Reading a nanobody interface on a protein adenylyltransferase

The nanobody covers a patch of protein adenylyltransferase made up of a helix, neighbouring strands and the loops around them, a surface that mixes hydrophobic and charged side chains. All structures and changes in binding described here are predictions, not measurements.

Target sequence: MGVKIEIQKLPKELRRKGLEEELADICRRNDIVFMAVFGSFVRGEQNRKSDIDIAIEFDKNSEKSLLDLVRIENELRRIFKRKVDLGIFSSLNPYIIEDVKREMRVFYEKR

Starting nanobody: QVQLVESGGGLVQPGGSLRLSCAASGRGFSKSEINWVRQPPGKGLEWVSGIEPSGSDIVYADSVEGRFTIIRDNDKKMVYLQMTSLKTEDTAVYYCAKDGWPSKYFQRGGRSEGQGTQVTVSS

In silico complex, binder last:
């Protein structure tokens, strides 16, 4: 399955050797069709304790639970070695979704 | 619809054990995913463990895996969190939540509805 991670879309502070392959594996195994980073790391407001804010979408034919979501969140935390706040893009709070769309960096999207 | 009340917290020494209870009332408990989340002093909510309606699929946070066990009893409308080998880092208010838990940016469908139960691990 051809998963292309655009590592250059991630903030430089989050990039490292091997990350592209690890993210591609997560996306493939979990039927992920969209991944974006937003929040403090994108705005340059992060500190040592900042969470990485990530939004995803699953393939429409995939039956995923919230437990599947937390499993993915745990994997991402191990990969990034810091806390990840993961959620479904379509579940973003309506009051902030337009702000998120303006700042987010989409580093994976399946056509 | 479902009301959740946490209990069983207390003061224990490092290495100790506690069992937290989550008592449900109302309808829909047996069809709901239940999660334990915690709030350490001065910090945001941290997910601890979750269990699907049937009890067959269970997930733990890495920080508690091997030390905590989540258990549900649908007949009694109870979920438990058996904690062992407690560390000072486990000090927090613990909440149970239905079908999700509060998130800063996302509407995850669930919320903590109780006052929580305090766990303090101190030597």
């Amino acid at each position: 399955m051809g998963v292309k991670i655009e590592i250059q879309k991630l903030p430089k502070e989050l990039r490292r050797k091997g990350l592209e392959e690890e993210l591609a594996d997560i996306c493939r195994r979990n039927d992920i069709v969209f991944m974006a980073v937003f929040g403090s790391f994108v705005r340059g407001e992060q500190n040592r304790k900042s969470d990485i804010d990530i939004a995803i979408e699953f393939d429409k034919n995939s039956e995923k639970s919230l437990l599947d979501l937390v499993r993915i969140e745990n994997e991402l935390r191990r990969i990034f070695k810091r806390k990840v706040d993961l959620g479904i893009f379509s579940s973003l709070n309506p009051y902030i979704i337009e702000d998120v769309k303006r700042e987010m960096r989409v580093f994976y999207e399946k056509r | 619809q479902v009301q959740l009340v946490e209990s069983g917290g207390g003061l224990v020494q490092p290495g100790g054990s506690l069992r937290l209870s989550c008592a449900a009332s109302g309808r829909g408990f047996s069809k709901s995913e239940i999660n334990w989340v915690r709030q350490p002093p001065g910090k945001g909510l941290e997910w601890v463990s979750g269990i699907e309606p049937s009890g067959s699929d269970i997930v733990y946070a890495d920080s508690v895996e091997g030390r905590f066990t989540i258990i549900r009893d649908n007949d009694k409308k109870m979920v438990y969190l058996q904690m062992t080998s407690l560390k000072t880092e486990d000090t927090a208010v613990y909440y149970c939540a239905k079908d999700g838990w509060p998130s800063k940016y996302f509407q995850r469908g669930g919320r903590s509805e109780g006052q929580g139960t305090q766990v303090t691990v101190s030597s």

Each design adds one nanobody mutation to the current lead, initially the starting sequence, and is compared with it.

What does Y105T do, given that Y105 lies against target F38, D53 and I96 and shares a backbone hydrogen bond with target N93? Predicted binding is reduced. The variant cannot be placed reliably, but threonine is probably too small to cover the same surface as the ring.

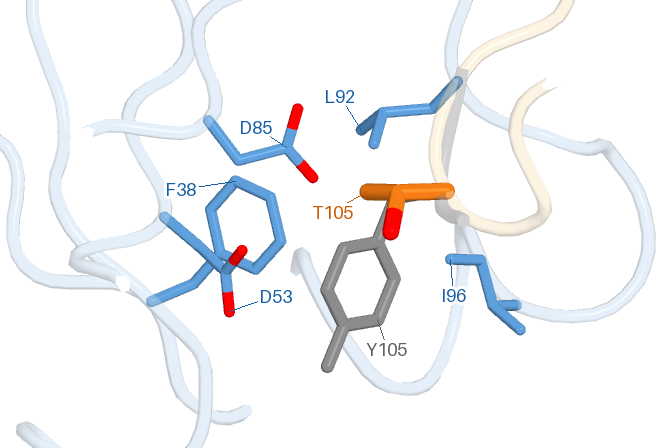
Y105T, with the old side chain in gray, the new one in orange, and target F38, D53 and I96 in blue. Throughout, dashed lines are the polar contacts of just the one model drawn; the text follows the consensus of the predictions, so the two can differ.

Q107 touches target N93 and P94, and its backbone hydrogen-bonds to that of target S91. How does Q107P fare? It reduces predicted binding and leaves the pose uncertain. Proline lacks an amide hydrogen and restricts the backbone, either of which could disturb this pairing.

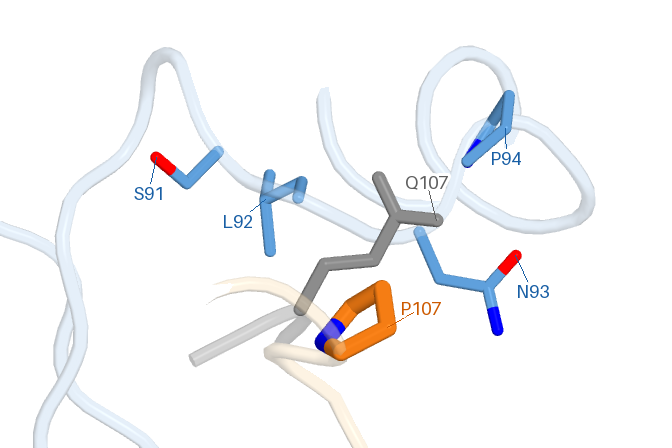
Q107P beside target S91, N93 and P94.

W101 rests on target V70. What follows from W101T? Predicted binding is reduced. No dependable pose emerges, though the short threonine plausibly fails to reach the helix as tryptophan does.

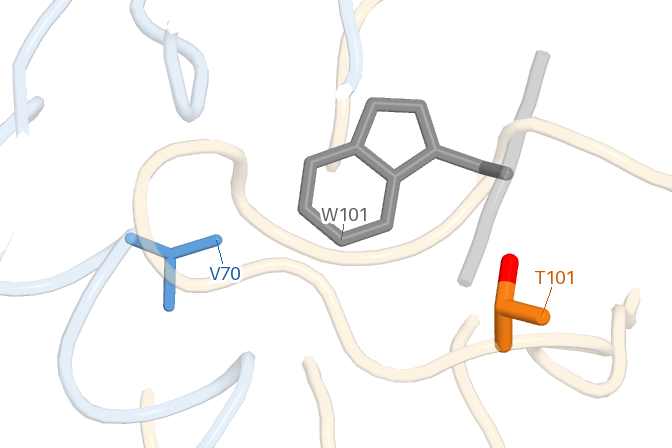
W101T overlaid on the lead's pose, near target V70.

D57 touches target L67 and forms a salt bridge with target R71. What happens with D57N? The result is reduced predicted binding, without a trustworthy pose. Asparagine is about the size of aspartate, so the missing charge is the likely cause.

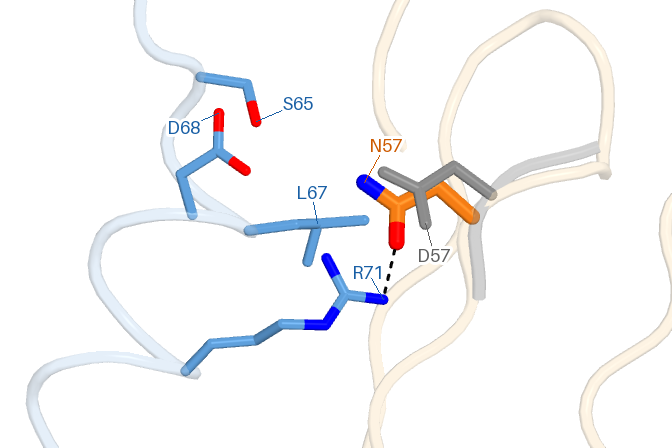
D57N with target L67, D68 and R71.

V59 sits against L67, V70 and R71 of the target helix. How does V59L compare? Predicted binding is improved, and this design becomes the current lead. Leucine keeps target V70 and R71 but leaves L67. Nanobody E33 trades its packing against target L67 for a hydrogen bond to the target L66 backbone, and nanobody Y60 loses its backbone hydrogen bond to target N74. Leucine may fit the helix more snugly, but the contacts alone do not explain the gain.

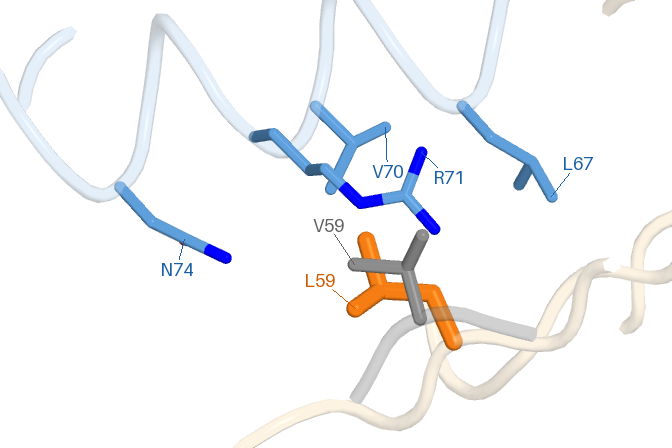
V59L with target L67, V70, R71 and N74.

In this lead, R108 forms salt bridges with target E73 and D85 and a hydrogen bond to the target L86 backbone. What does R108Y bring? Predicted binding is essentially unchanged, so arginine stays. Tyrosine lies against target L66, L69 and S91 and hydrogen-bonds to the target I88 backbone, which apparently just offsets the lost interactions.

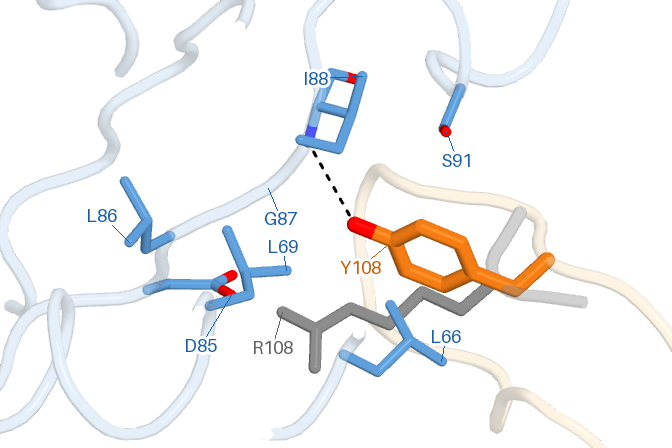
R108Y among target L66, L69, D85, I88 and S91.

Q107 still pairs with the target S91 backbone and touches target N93 and P94. What is the effect of Q107D? Predicted binding stays about the same, and glutamine is kept. Aspartate retains the backbone bond but loses the other contacts. Taken with the proline result, this suggests that the backbone matters more here than the side chain.

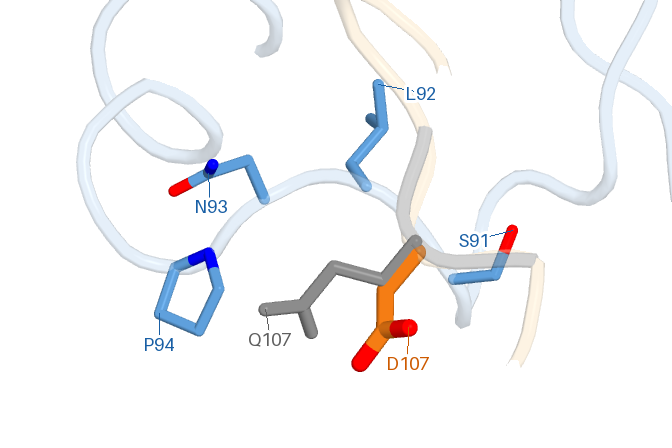
Q107D beside target S91, N93 and P94.

G50 only grazes target L67. What happens with G50W? Predicted binding is greatly reduced. The complex cannot be modelled with confidence, and there may simply be no room for an indole ring.

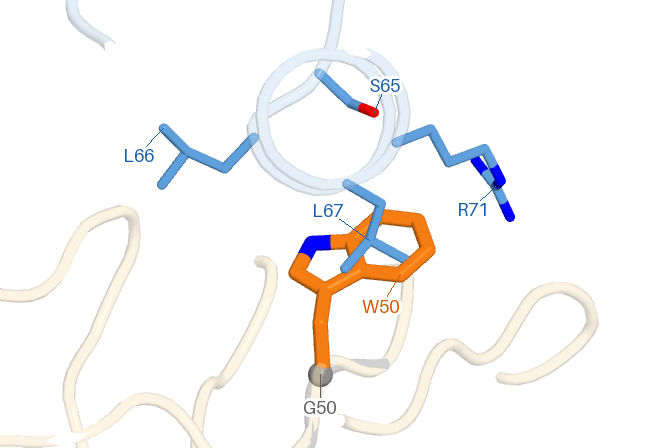
G50W overlaid on the lead's pose, near target S65, L66, L67 and R71.

E33 lies against target S65 and L66, hydrogen-bonding to S65 and to the backbone of target L66 and L67. How does E33I do? It sharply reduces predicted binding and yields no reliable pose. The carboxylate probably caps exposed amide groups at the start of the helix, which isoleucine cannot do.

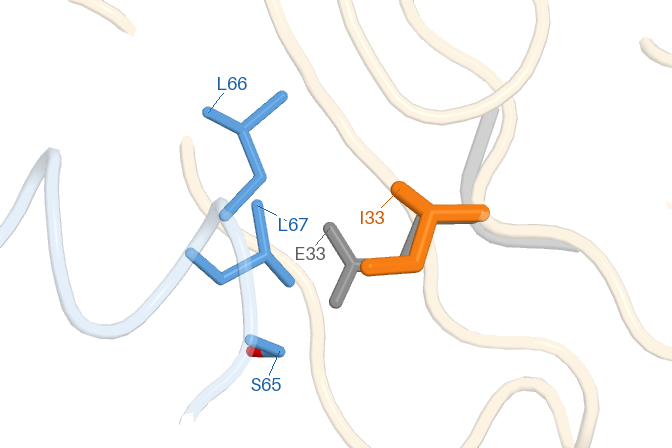
E33I with target S65, L66 and L67.

D57 touches target L67 and pairs with target R71, but also sits near the like-charged target D68. What comes of D57Y? Predicted binding is reduced. Tyrosine keeps the L67 contact and hydrogen-bonds to R71, while nanobody E33 and L59 also settle against L67. As with asparagine, losing the salt bridge seems to cost more than removing the repulsion saves.

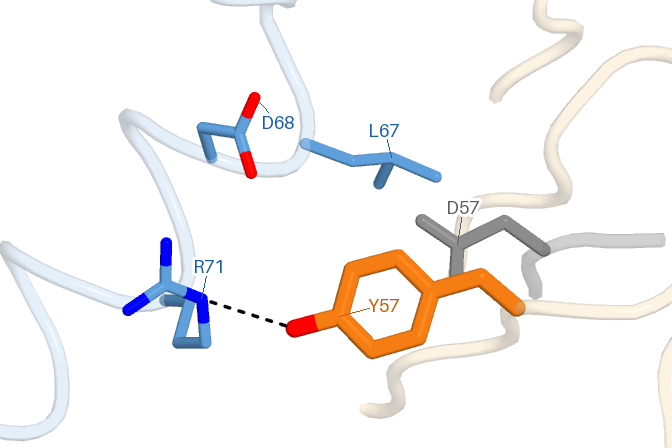
D57Y with target L67, D68 and R71.

Y105 still meets target F38, D53 and I96 and the backbone of target N93. What if Y105F removes just its hydroxyl? Predicted binding is reduced. Phenylalanine keeps the same contacts, so they offer no explanation, although the hydroxyl may have a polar role near D53.

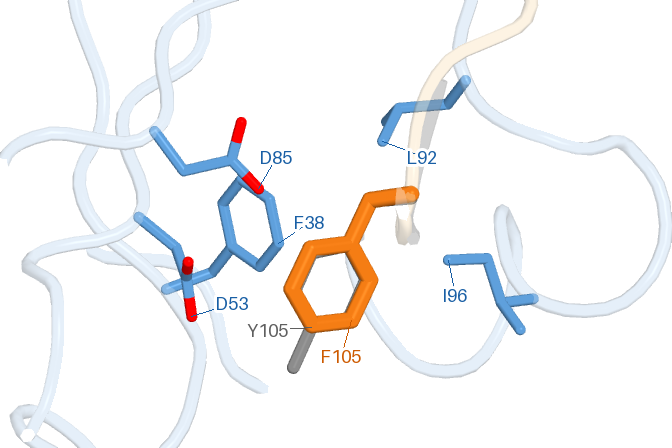
Y105F with target F38, D53 and I96.

How does G50V fare, putting a small branched side chain where glycine brushes target L67? Predicted binding is greatly reduced, and the pose is uncertain. Since valine and tryptophan both do badly, the site probably needs the tiny size or backbone freedom of glycine.

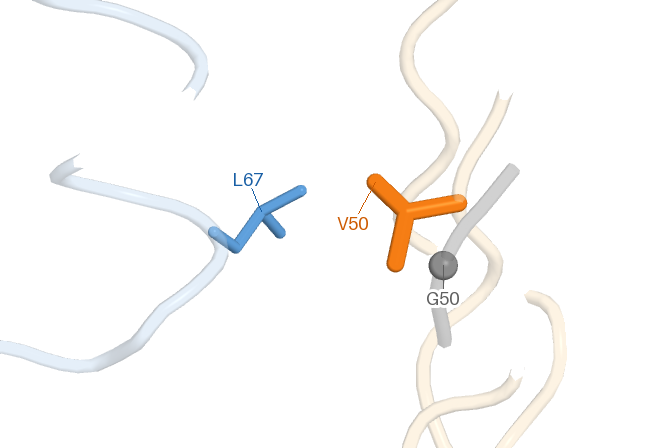
G50V near target L67.

E52 makes only glancing contact with target L67. What does E52Q change? It leaves predicted binding about level and is not carried forward. Glutamine hydrogen-bonds to target S65 and rests on L67, and nanobody W101 reaches target L66. These added contacts apparently bring little net benefit.

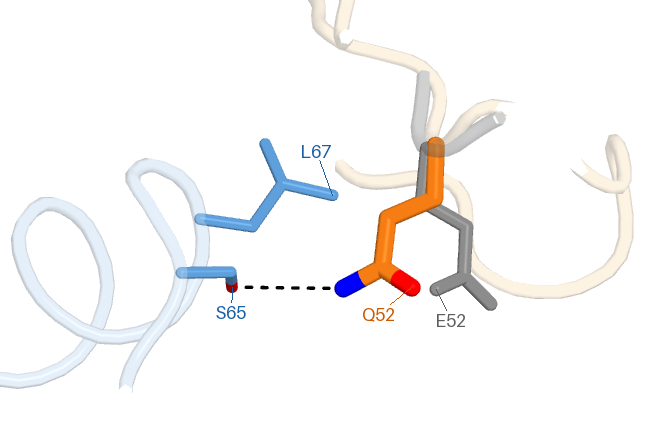
E52Q beside target S65 and L67.

N35 scarcely reaches target L66 and L67. What is the outcome of N35F? Predicted binding is improved, making this design, which also carries V59L, the current lead. The ring presses against both leucines, and burying this hydrophobic surface likely outweighs the accompanying loss of the salt bridge between nanobody R108 and target E73.

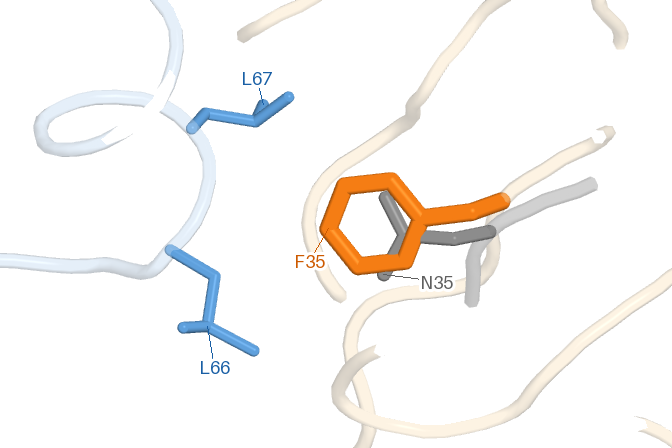
N35F beside target L66 and L67.

F106 nestles among target F38, A55, L86, G87, I88, S91 and L92. How does F106Q compare? Predicted binding is greatly reduced, so phenylalanine stays. Glutamine touches only target G87, and nanobody Q107 loses its backbone bond to target S91, although nanobody Y105 gains contact with target D85. A flexible polar side chain probably leaves this largely hydrophobic pocket unfilled.

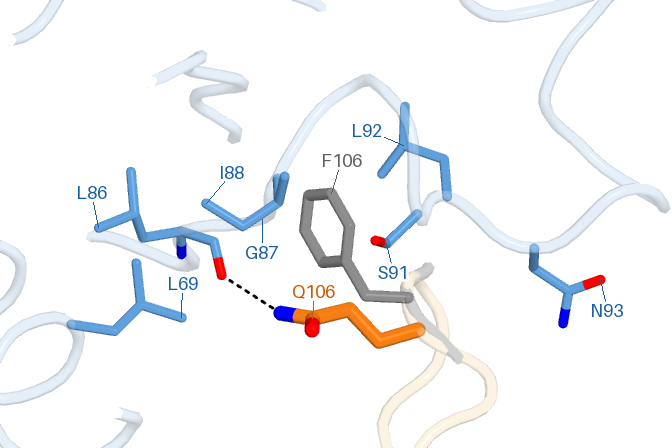
F106Q among target L86, G87, I88, S91 and L92.

In the current lead, R108 makes only its hydrogen bond to the target L86 backbone. What does R108Y do in this setting? Predicted binding is greatly improved, and the current lead becomes N35F/V59L/R108Y. Tyrosine fits against target L66, I88 and S91. Nanobody I58 gains a backbone hydrogen bond to target R71 and nanobody W101 reaches target L66, while nanobody Q107 draws away from target N93 and P94. The same mutation was neutral before N35F. A plausible reading is that arginine now has no salt bridges to give up, and that nanobody F35 and Y108 enclose target L66 together.

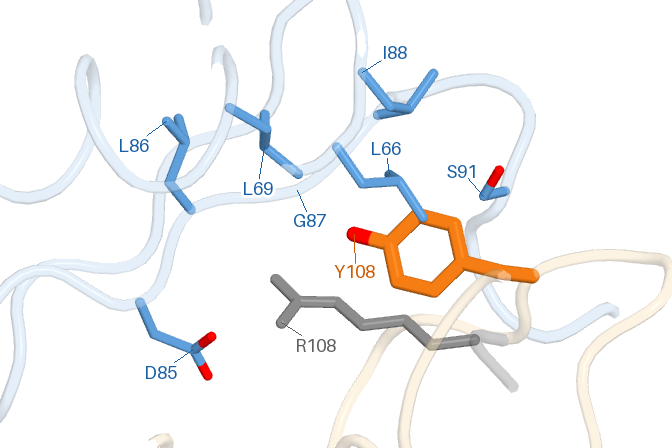
R108Y with target L66, L86, I88 and S91.

F35 lies against target L66 and L67. What follows from F35V? Predicted binding is strongly reduced, and the current lead stands. Valine hardly reaches L66, and nanobody I58 loses its bond to target R71, though nanobody Y108 picks up target L69. Hydrophobic character seems insufficient without the reach of the ring.

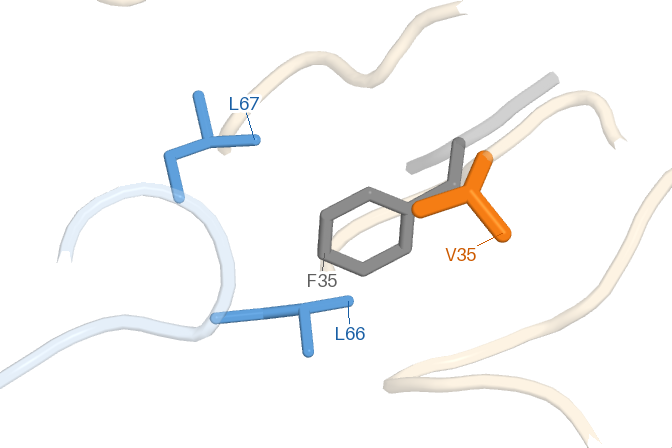
F35V beside target L66 and L67.

The best design overall is N35F/V59L/R108Y, with a confidently modelled interface and predicted binding greatly improved over the start.

Final nanobody: QVQLVESGGGLVQPGGSLRLSCAASGRGFSKSEIFWVRQPPGKGLEWVSGIEPSGSDILYADSVEGRFTIIRDNDKKMVYLQMTSLKTEDTAVYYCAKDGWPSKYFQYGGRSEGQGTQVTVSS

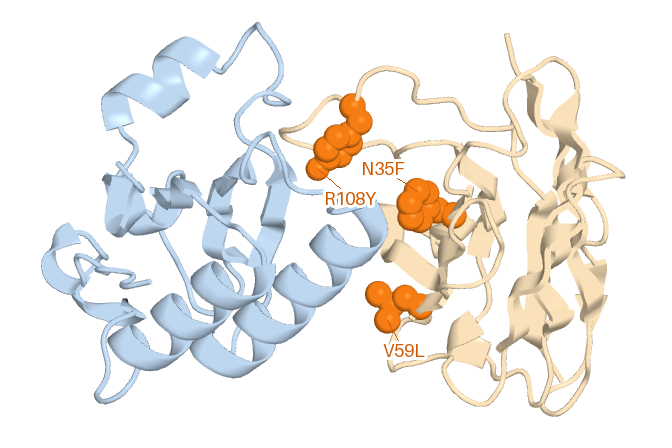
The final complex, with the target in pale blue, the nanobody in pale orange and the side chains that differ from the start as orange spheres.

The predictions favor a binder that surrounds the hydrophobic face of the target helix with large side chains: phenylalanine at 35 against target L66 and L67, leucine at 59 and tryptophan at 101 against target V70, and, once F35 is present, tyrosine at 108 between target L66 and I88. Over the strands and loops, they favor F106 in its pocket and Y105, which hydrogen-bonds to target D53 in the final model. Acidic side chains suit position 33, at the start of the helix, and position 57, opposite target R71. Positions 52 and 107 tolerate the polar swaps tried. The predictions argue against proline at 107, added bulk at 50, neutral replacements for E33 or D57, and smaller side chains in place of the aromatics at 35, 101, 105 and 106.